The target was an HNH nuclease domain-containing protein from Trichophyton.

Target sequence: MTDKYRVFVATYFRQGITSDKRNRTILKYATYHWAIWIEGKKSTGPGHCFDVKEHPPFSNFPNSGGWKYECRHENLAESHGMLGRMMIGKLPKGVTVQDVDGLLQGIPLPKPNSTPVENCVSWVQAAVRVLQEKSWADDFDIDELMNHVFNESDKWYQENENLQDKPKIANYTNLPL

Starting minibinder sequence: MDELRELYLEYQEKRFSKSIDEDEFKEIFKKMARRFSEEEIFLIARELDWEYLYEKDDDGSSPLDRVEFKLLYKDILK

Predicted complex (target, then binder):
């Protein structure tokens, strides 16, 4: 039996940012860090995180910094920052993490000084759209999903302000978890 | 730049300690802004925040990006 991988939008506590109420007014959704997360149905914690972050330059190369995409193998049992994750779909049988990595690498990185602002939030919004185009995420309104995840992240953080509970799991689809 | 680094570390300590004395927080930042440019402060902030988060093995969290820094810089100094 081959289980399908489950596809999520995940949010993370941001050190020095999420806890400060004024940042919510200024940063809005970016009060949290946003990522795509994939795990197997039988996962006890292992999974893959897909996100973008703006990296500092190397000390010898002052122009080397900028937004970078990463796919990281991680374990939720060792997560210090994930608040929770919202399932948005399941991958078809035979579609791998590497297939998703290849798809998401094609998304343009956030542009500095853009209008509207581009960051991890706008990148995840674009990621959900390309996942929907593949039918690897369900056909919901993306803006409504993002707002729902944001409101759920507030609840997850409120319920776990000491960050000692396991990341939450929720479902935005009609599929079983 | 030793002075900027020391001021930023003092600011960072308060920011990451979850201490919410907003006036003290702003005053340390204003000291930096009186002596150093926005760009100098951003660059040290990214370097030191990234080092801090990496040392903590903090999954998923990210330092302020350039746009976020610019917004918060304006907010603190108004």
């Amino acid at each position: 039996m081959t289980d399908k991988y489950r596809v999520f939008v995940a949010t993370y506590f941001r050190q020095g940012i999420t806890s400060d109420k004024r940042n919510r007014t200024i940063l809005k959704y970016a009060t949290y860090h946003w990522a795509i997360w994939i795990e197997g149905k039988k996962s006890t914690g292992p999974g893959h995180c897909f996100d973008v972050k703006e990296h500092p330059p190397f000390s010898n190369f002052p122009n080397s910094g900028g937004w970078k995409y990463e796919c990281r193998h991680e374990n939720l049992a060792e997560s210090h920052g994930m608040l929770g994750r919202m399932m948005i779909g399941k991958l078809p049988k035979g579609v791998t993490v590497q297939d998703v990595d290849g798809l998401l690498q094609g998304i343009p990185l956030p542009k500095p000084n853009s209008t509207p602002v581009e960051n991890c939030v706008s990148w995840v919004q674009a990621a959900v759209r390309v996942l929907q185009e593949k039918s690897w995420a369900d056909d919901f309104d993306i803006d409504e999903l993002m707002n729902h995840v944001f409101n759920e992240s507030d609840k997850w953080y409120q319920e776990n302000e000491n960050l000692q509970d396991k990341p939450k799991i929720a479902n935005y689809t009609n599929l079983p978890l | 730049m030793d002075e900027l680094r020391e001021l930023y570390l003092e600011y960072q300590e308060k920011r990451f300690s979850k201490s919410i004395d907003e006036d003290e927080f702003k005053e340390i930042f204003k000291k930096m802004a009186r002596r150093f440019s926005e760009e100098e402060i951003f660059l040290i902030a990214r370097e030191l925040d990234w080092e801090y988060l990496y040392e903590k093995d903090d999954d998923g969290s990210s330092p302020l990006d350039r746009v976020e820094f610019k917004l918060l810089y304006k907010d603190i100094l108004k």

The structures and binding effects described here, however plausible, were computed rather than measured.

## Variant 1

The binder's glycine 60 was mutated to asparagine, and leucine 72 to valine. Gly60, in a loop, had hydrogen-bonded through its backbone to target His33, while Leu72, in helix 4, had rested on target Asn23 and Ile26.

Swapped into the starting design, the pair boosted predicted binding and became the running best. Asn60 lay against target Tyr12 and hydrogen-bonded to Arg72 and the His80 backbone, while Val72 only grazed the target. The gain probably came from placing a polar side chain where glycine had none.

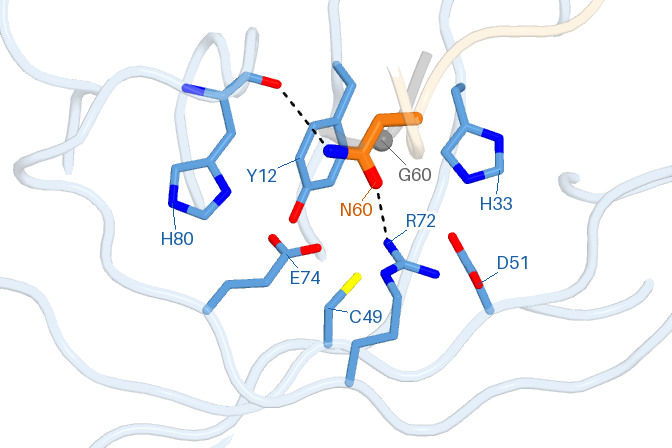
Glycine 60 to asparagine near target Tyr12, Arg72 and His80, with the old side chain gray, the new one orange and target residues blue. Dashes in these pictures mark polar contacts in a single prediction; the description keeps to bonds found in a majority of the models.

## Variant 2

Arginine 15 became leucine, and lysine 26 became tyrosine. Arg15, in helix 1, had touched target Gly16 and hydrogen-bonded to its backbone. Lys26, in helix 2, had sat near the like-charged target Arg22.

Per the model, the pair probably did not alter affinity, and it was set aside. Leu15 kept the contact without the hydrogen bond, and Tyr26 leaned on target Arg22. Either both changes mattered little, or relieved repulsion offset the lost bond.

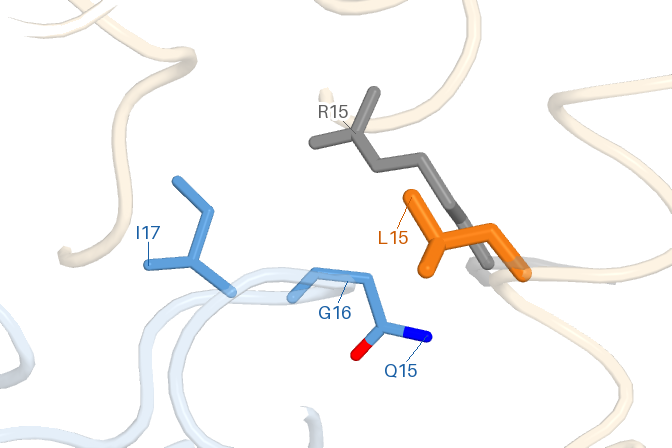
Arginine 15 to leucine beside target Gln15, Gly16 and Ile17.

## Variant 3

Phenylalanine 16 became asparagine, and tryptophan 50 became valine. Phe16 had covered target Gln15 and Gly16, and Trp50, in helix 3, had spanned target Glu54, His55 and Pro56.

This made for a worse predicted binder and was dropped. Asn16 scarcely reached target Gly16, and Val50 retained only Pro56. Broad aromatic rings bury surface that smaller side chains cannot, which likely explained the loss, though either mutation could have dominated.

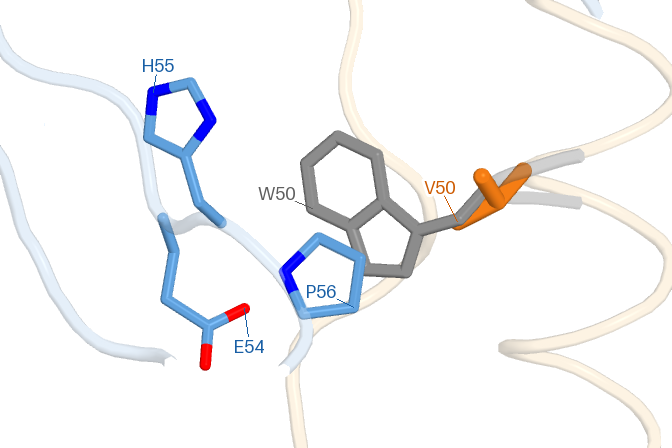
Tryptophan 50 to valine beside target Glu54, His55 and Pro56.

## Variant 4

Serine 61 became tyrosine, and glutamate 68 became arginine. Ser61, in the loop, had hydrogen-bonded to the backbone of target Phe13 and Gln15. Glu68, in helix 4, had formed a salt bridge with target Arg14 and touched Leu27.

Predicted binding was far down against the running best, which stayed. The binder could not be placed reliably, leaving no new contacts to interpret. Tyrosine may have been too bulky so near the target backbone, and arginine may have repelled target Arg14.

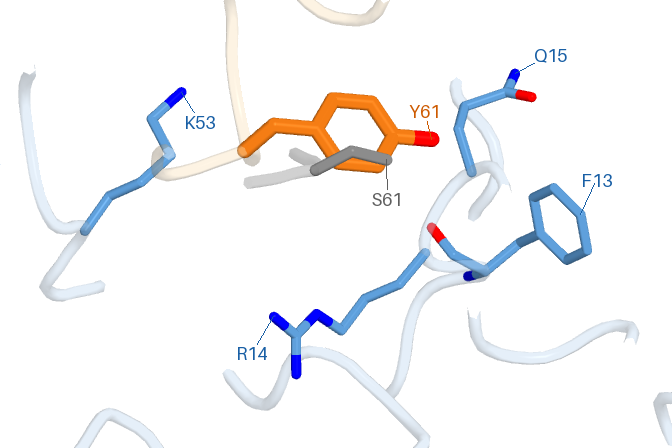
Serine 61 to tyrosine, laid onto the earlier design's pose, near target Phe13, Arg14 and Gln15.

## Variant 5

Glutamate 22 became lysine, and leucine 64 became methionine. Glu22, in helix 2, had formed a salt bridge with target Arg22, and the loop residue Leu64 had touched target Ile17.

The modelled hold was neither tighter nor looser, so neither mutation was kept. Lys22 still lay against target Arg22, and Met64 preserved the hydrophobic contact. Tolerance of a charge reversal suggested that this salt bridge contributed little.

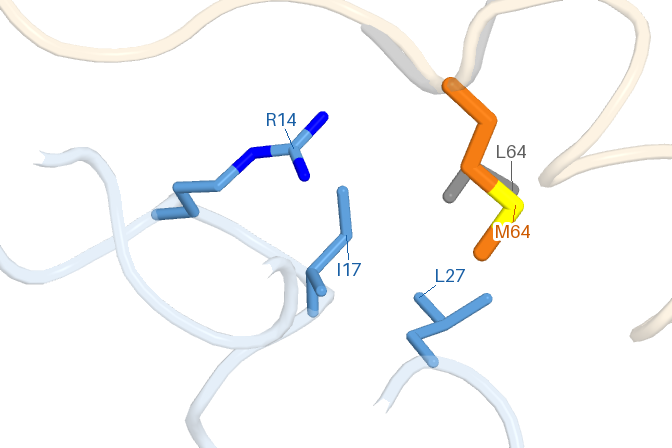
Leucine 64 to methionine near target Arg14, Ile17 and Leu27.

## Variant 6

Glutamate 22 became glycine, and glutamate 68 became valine. These residues had formed salt bridges with target Arg22 and Arg14, respectively.

In predicted binding, this was a large step backward, and it was discarded. No dependable arrangement of the complex emerged. Since variant 5 had tolerated losing the first bridge, Glu68 was the likelier cause, although glycine could also have destabilized helix 2.

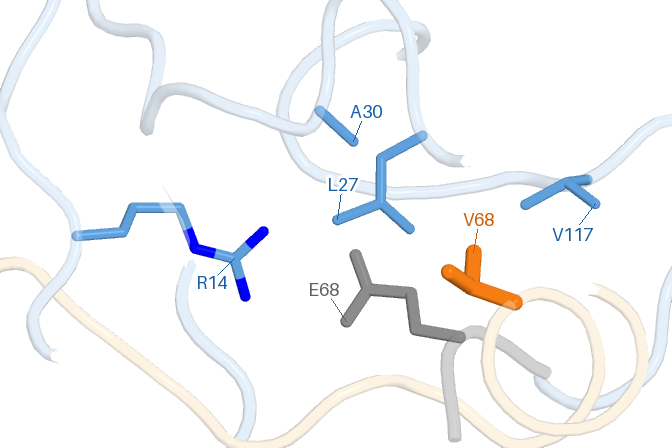
Glutamate 68 to valine near target Arg14, Leu27 and Val117.

## Variant 7

Arginine 15 became lysine, and serine 62 became glycine. Arg15 had contacted target Gly16, and the backbone of Ser62 had hydrogen-bonded to target Arg14.

Swapped into the running best, the pair severely impaired predicted binding and was dropped. The binder's position was uncertain. Because position 15 had accepted leucine, suspicion fell on Gly62, whose flexibility may have unsettled a loop that bound largely through its backbone.

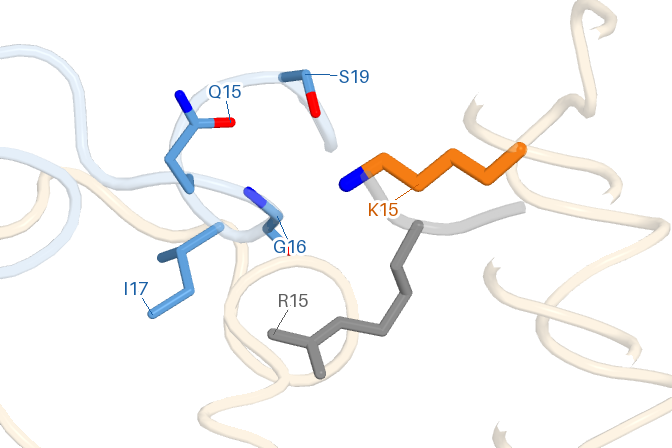
Arginine 15 to lysine, laid onto the earlier design's pose, near target Gln15 and Gly16.

## Variant 8

Asparagine 60 became serine, and leucine 64 became isoleucine. Asn60 had contacted target Tyr12, Arg72 and His80, and Leu64 had rested on target Ile17.

Per the model, the pair probably lowered affinity, so the running best stood. Ser60 still touched target Tyr12 but lost both hydrogen bonds, plausibly because it was too short. The differently branched Ile64 only brushed target Arg14 and Ile17, which may have added to the loss.

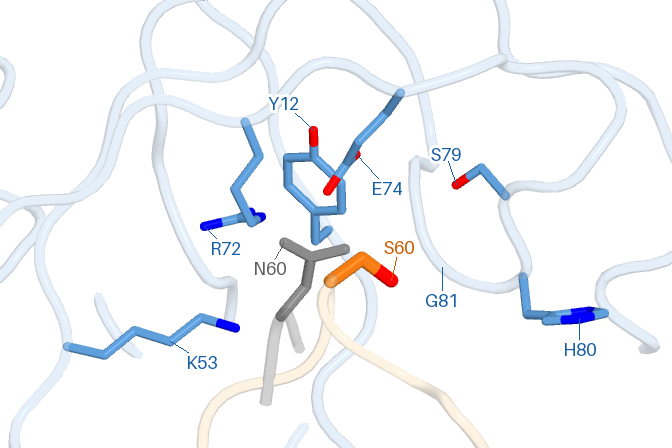
Asparagine 60 to serine near target Tyr12, Arg72 and His80.

## Variant 9

Aspartate 58 became arginine, and asparagine 60 again became serine. Asp58 had only grazed target Gln15, whereas Asn60 had hydrogen-bonded to target Arg72 and the His80 backbone.

The pair made for a worse predicted binder and was not kept. Arg58 found no lasting partner, and Ser60 lacked both bonds, despite a backbone bond to target Lys53. Two losses sharing Ser60 pointed toward that mutation.

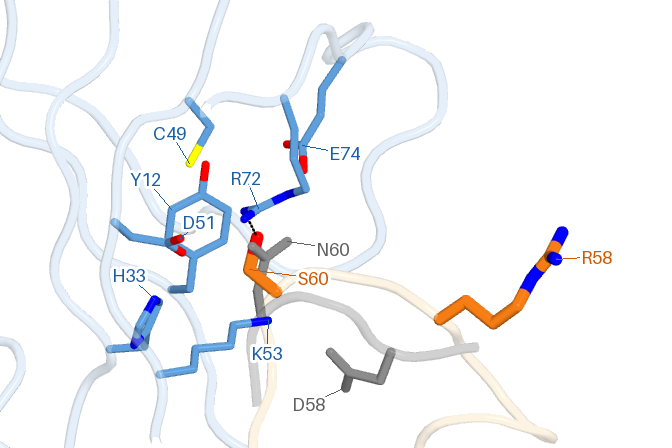
Asparagine 60 to serine and aspartate 58 to arginine, with target Tyr12, Lys53 and Arg72.

## Variant 10

Lysine 18 became arginine, and asparagine 60 became histidine. The loop residue Lys18 had touched target Phe13 and hydrogen-bonded to the Glu161 backbone. Asn60 had engaged target Tyr12, Arg72 and His80.

Predicted binding was up, and this became the running best. Arg18 kept its hydrogen bond and traded target Phe13 for Asn162. His60 retained asparagine's contacts, added a hydrogen bond to target Glu74, and nestled against His33 and His80. A ring that both fills space and hydrogen-bonds likely suited this aromatic, charged patch.

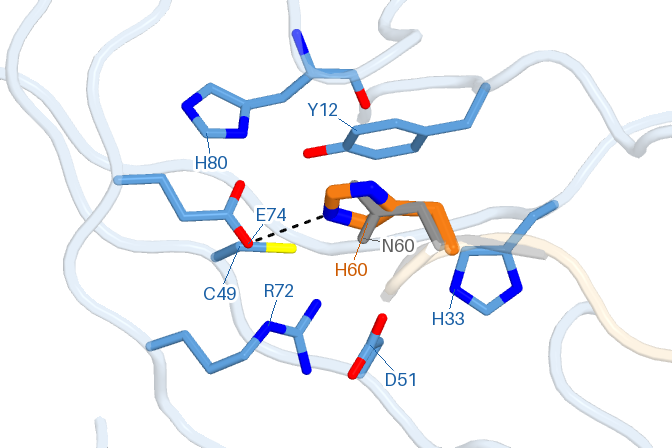
Asparagine 60 to histidine among target Tyr12, His33, Arg72, Glu74 and His80.

## Variant 11

Aspartate 59 became lysine, and serine 62 became glutamine. Asp59 had made a backbone hydrogen bond to target Lys53 but sat near the like-charged Glu74. Ser62 had hydrogen-bonded to target Arg14.

The modelled hold was tighter, and both mutations entered the running best. Lys59 kept its backbone bond without the repulsion. Gln62 kept a backbone bond to target Arg14, stretched over Lys53 and Trp67, and hydrogen-bonded to the Glu54 backbone. Either charge relief or longer reach could have explained the gain.

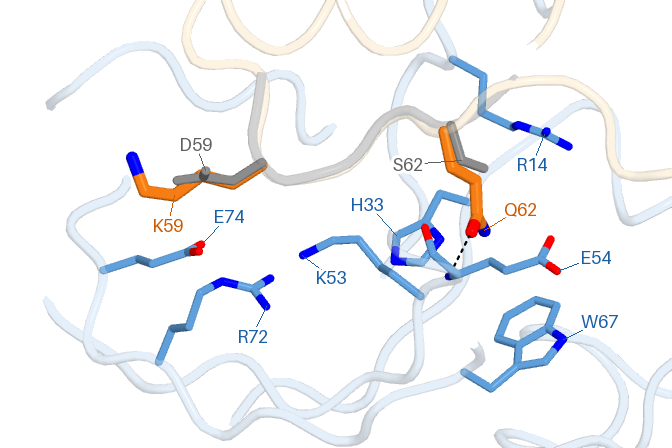
Serine 62 to glutamine and aspartate 59 to lysine, with target Lys53, Glu54, Trp67 and Glu74.

## Variant 12

Phenylalanine 25 became isoleucine, and serine 61 became threonine. Phe25, in helix 2, had skimmed target Asp20 and Arg22. Ser61 had lain against target Arg14 and Gln15, hydrogen-bonding to the Phe13 and Gln15 backbone.

This was neither a gain nor a loss in predicted binding, and it was set aside. Ile25 remained peripheral, and Thr61 reproduced serine's contacts, probably because it kept the hydroxyl while adding little bulk.

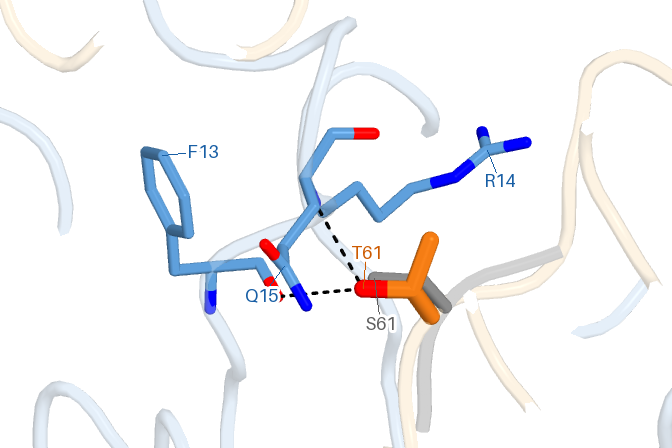
Serine 61 to threonine beside target Phe13, Arg14 and Gln15.

## Variant 13

Isoleucine 20 became histidine, and histidine 60 returned to asparagine. Ile20 had no consistent target contact. His60 had rested on target Tyr12 and His80 and hydrogen-bonded to Arg72, Glu74 and the His80 backbone.

Swapped into the running best, the pair impaired predicted binding and was dropped. His20 likewise found no partner. Asn60 kept the hydrogen bonds but no longer lay against target His80, and binder Arg46 lost its salt bridge with target Glu54. Together with variant 10, this suggested that the ring's packing mattered.

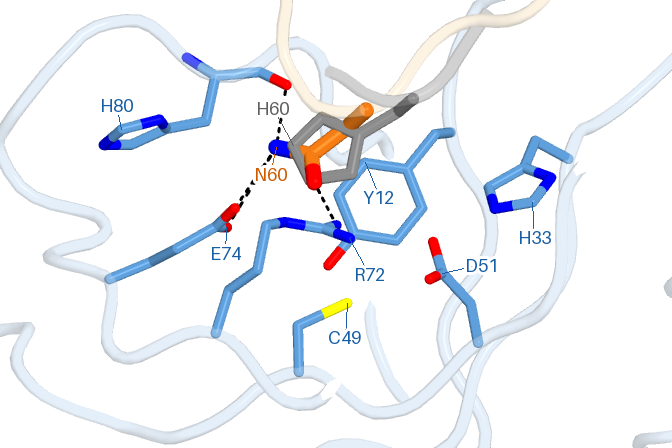
Histidine 60 to asparagine near target Tyr12, Arg72, Glu74 and His80.

## Variant 14

Arginine 15 became serine, and glutamate 68 became tyrosine. Arg15 had hydrogen-bonded to the target Gly16 backbone, and Glu68 had paired with target Arg14.

Per the model, affinity probably fell sharply, and neither mutation was kept. Ser15 made only glancing contacts. Tyr68 lay against target Leu27, Ala30 and Val117, but this hydrophobic contact apparently could not replace the salt bridge.

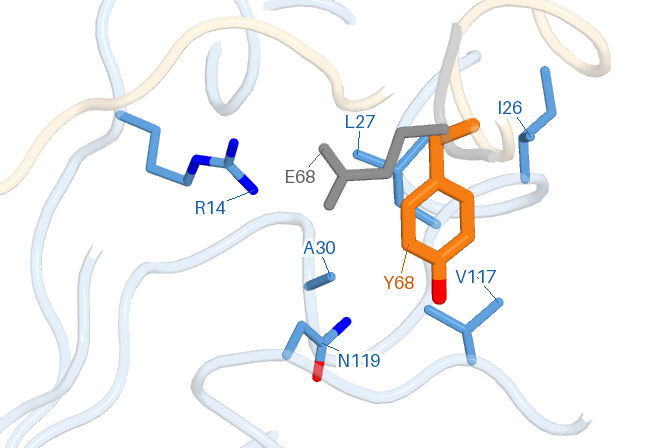
Glutamate 68 to tyrosine among target Arg14, Leu27, Ala30 and Val117.

## Variant 15

Glutamate 10 became glutamine, and phenylalanine 25 became lysine. Glu10, in helix 1, had no regular target partner, and Phe25 had brushed target Asp20 and Arg22.

The pair made for an essentially unchanged binder in the prediction and was set aside. Gln10 stayed out of contact, while Lys25 formed a salt bridge with target Asp20. Such bridges at an interface's edge often gain little, because water competes for both charges.

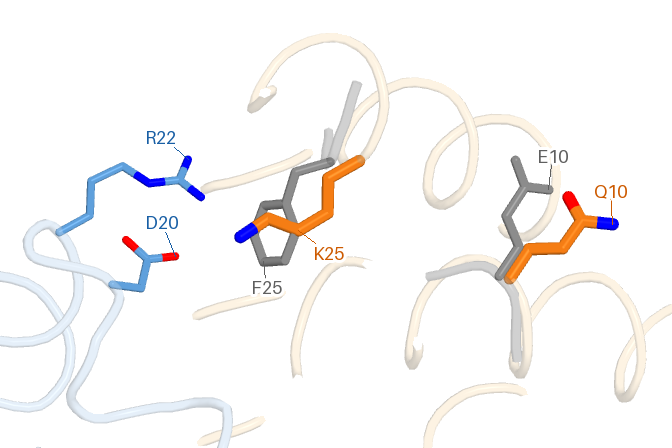
Phenylalanine 25 to lysine and glutamate 10 to glutamine, with target Asp20 and Arg22.

## Variant 16

Leucine 71 and isoleucine 76, both in helix 4, became valine. Leu71 had lightly touched target Ile26 and Leu27, and Ile76 had grazed target Arg22.

Predicted binding was down against the running best, which stayed. Val71 rested on target Ile26, and Val76 made no lasting contact. These small contact changes did not explain the loss, though valine's low helix propensity may have contributed.

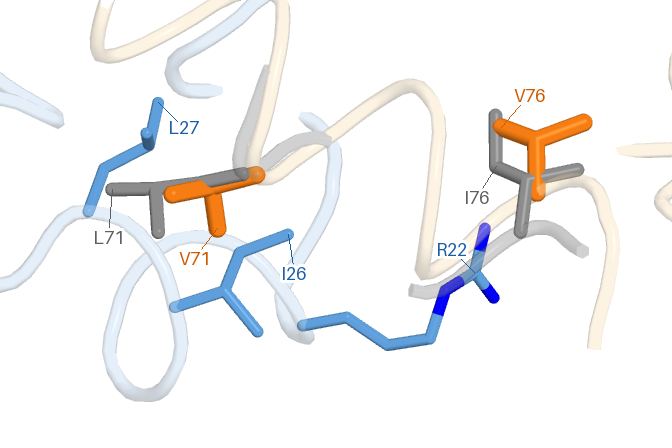
Leucine 71 to valine and isoleucine 76 to valine, with target Arg22, Ile26 and Leu27.

## Variant 17

Serine 61 became histidine, and glutamate 68 became aspartate. Ser61 had hydrogen-bonded to the target Phe13 and Gln15 backbone, and Glu68 had paired with target Arg14.

The modelled hold was much looser, and the variant was discarded. His61 lost both bonds, and its neighbor His60 lost target His80. Asp68 touched target Leu27 but, despite its charge, made no salt bridge. Excess bulk at 61 and insufficient reach at 68 were both plausible causes.

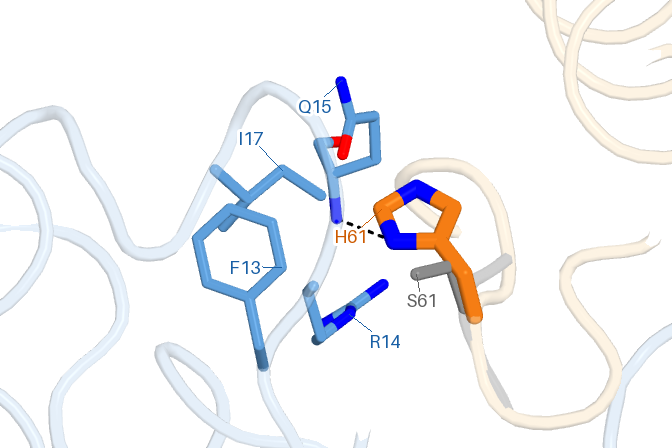
Serine 61 to histidine near target Phe13, Arg14 and Gln15.

## Variant 18

Glutamine 62 and valine 67 both became glutamate. Gln62 had contacted target Arg14, Lys53, Glu54 and Trp67, and Val67, in helix 4, had touched target Val117.

In predicted binding, this was neither a gain nor a loss, and the running best stayed. Glu62 kept target Arg14 and Lys53, and a new hydrogen bond to His33 perhaps offset losing the other two. Glu67 still touched target Val117.

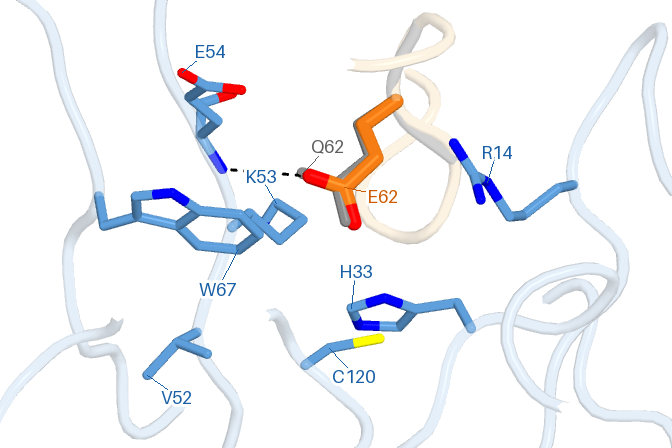
Glutamine 62 to glutamate near target Arg14, His33, Lys53 and Trp67.

## What the predictions favored

The best design overall was variant 11, carrying Arg18, Lys59, His60, Gln62 and Val72. It had a confidently modelled interface and was predicted to bind far better than the starting design.

Final sequence: MDELRELYLEYQEKRFSRSIDEDEFKEIFKKMARRFSEEEIFLIARELDWEYLYEKDDKHSQPLDRVEFKLVYKDILK

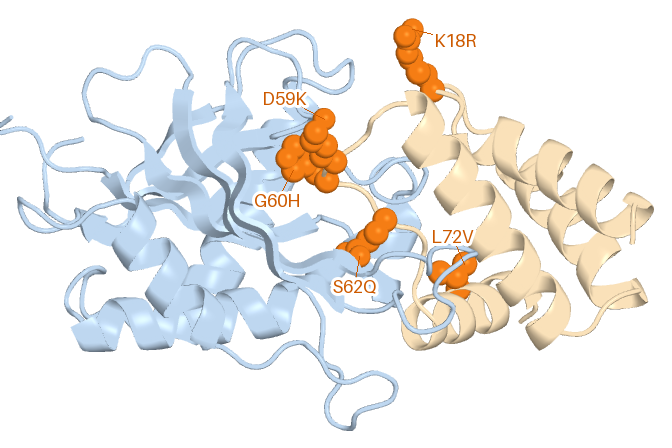
The final complex, with the target pale blue, the binder pale orange and side chains that differ from the start as orange spheres.

The predictions favored an interface built on binder loop residues 59 to 64 and on Glu68. Position 60 did best with histidine, which combined packing and hydrogen bonding among target Tyr12, Arg72, Glu74 and His80. Position 61 suited a small hydroxyl side chain against the target backbone. The best design paired lysine at 59, avoiding an acid near target Glu74, with a long polar side chain at 62. Leucine or methionine at 64 covered target Ile17, and aromatic Phe16 and Trp50 appeared to provide support.

Glutamate at 68 seemed to supply both the charge and the reach for target Arg14. Every variant replacing it fared far worse in the predictions, though each carried a second mutation. With the same caveat, the predictions argued against serine at 60, rings at 61, glycine at 62, and shrinking both aromatics or both Leu71 and Ile76. Adjusting charges around target Asp20 and Arg22 brought no predicted gain.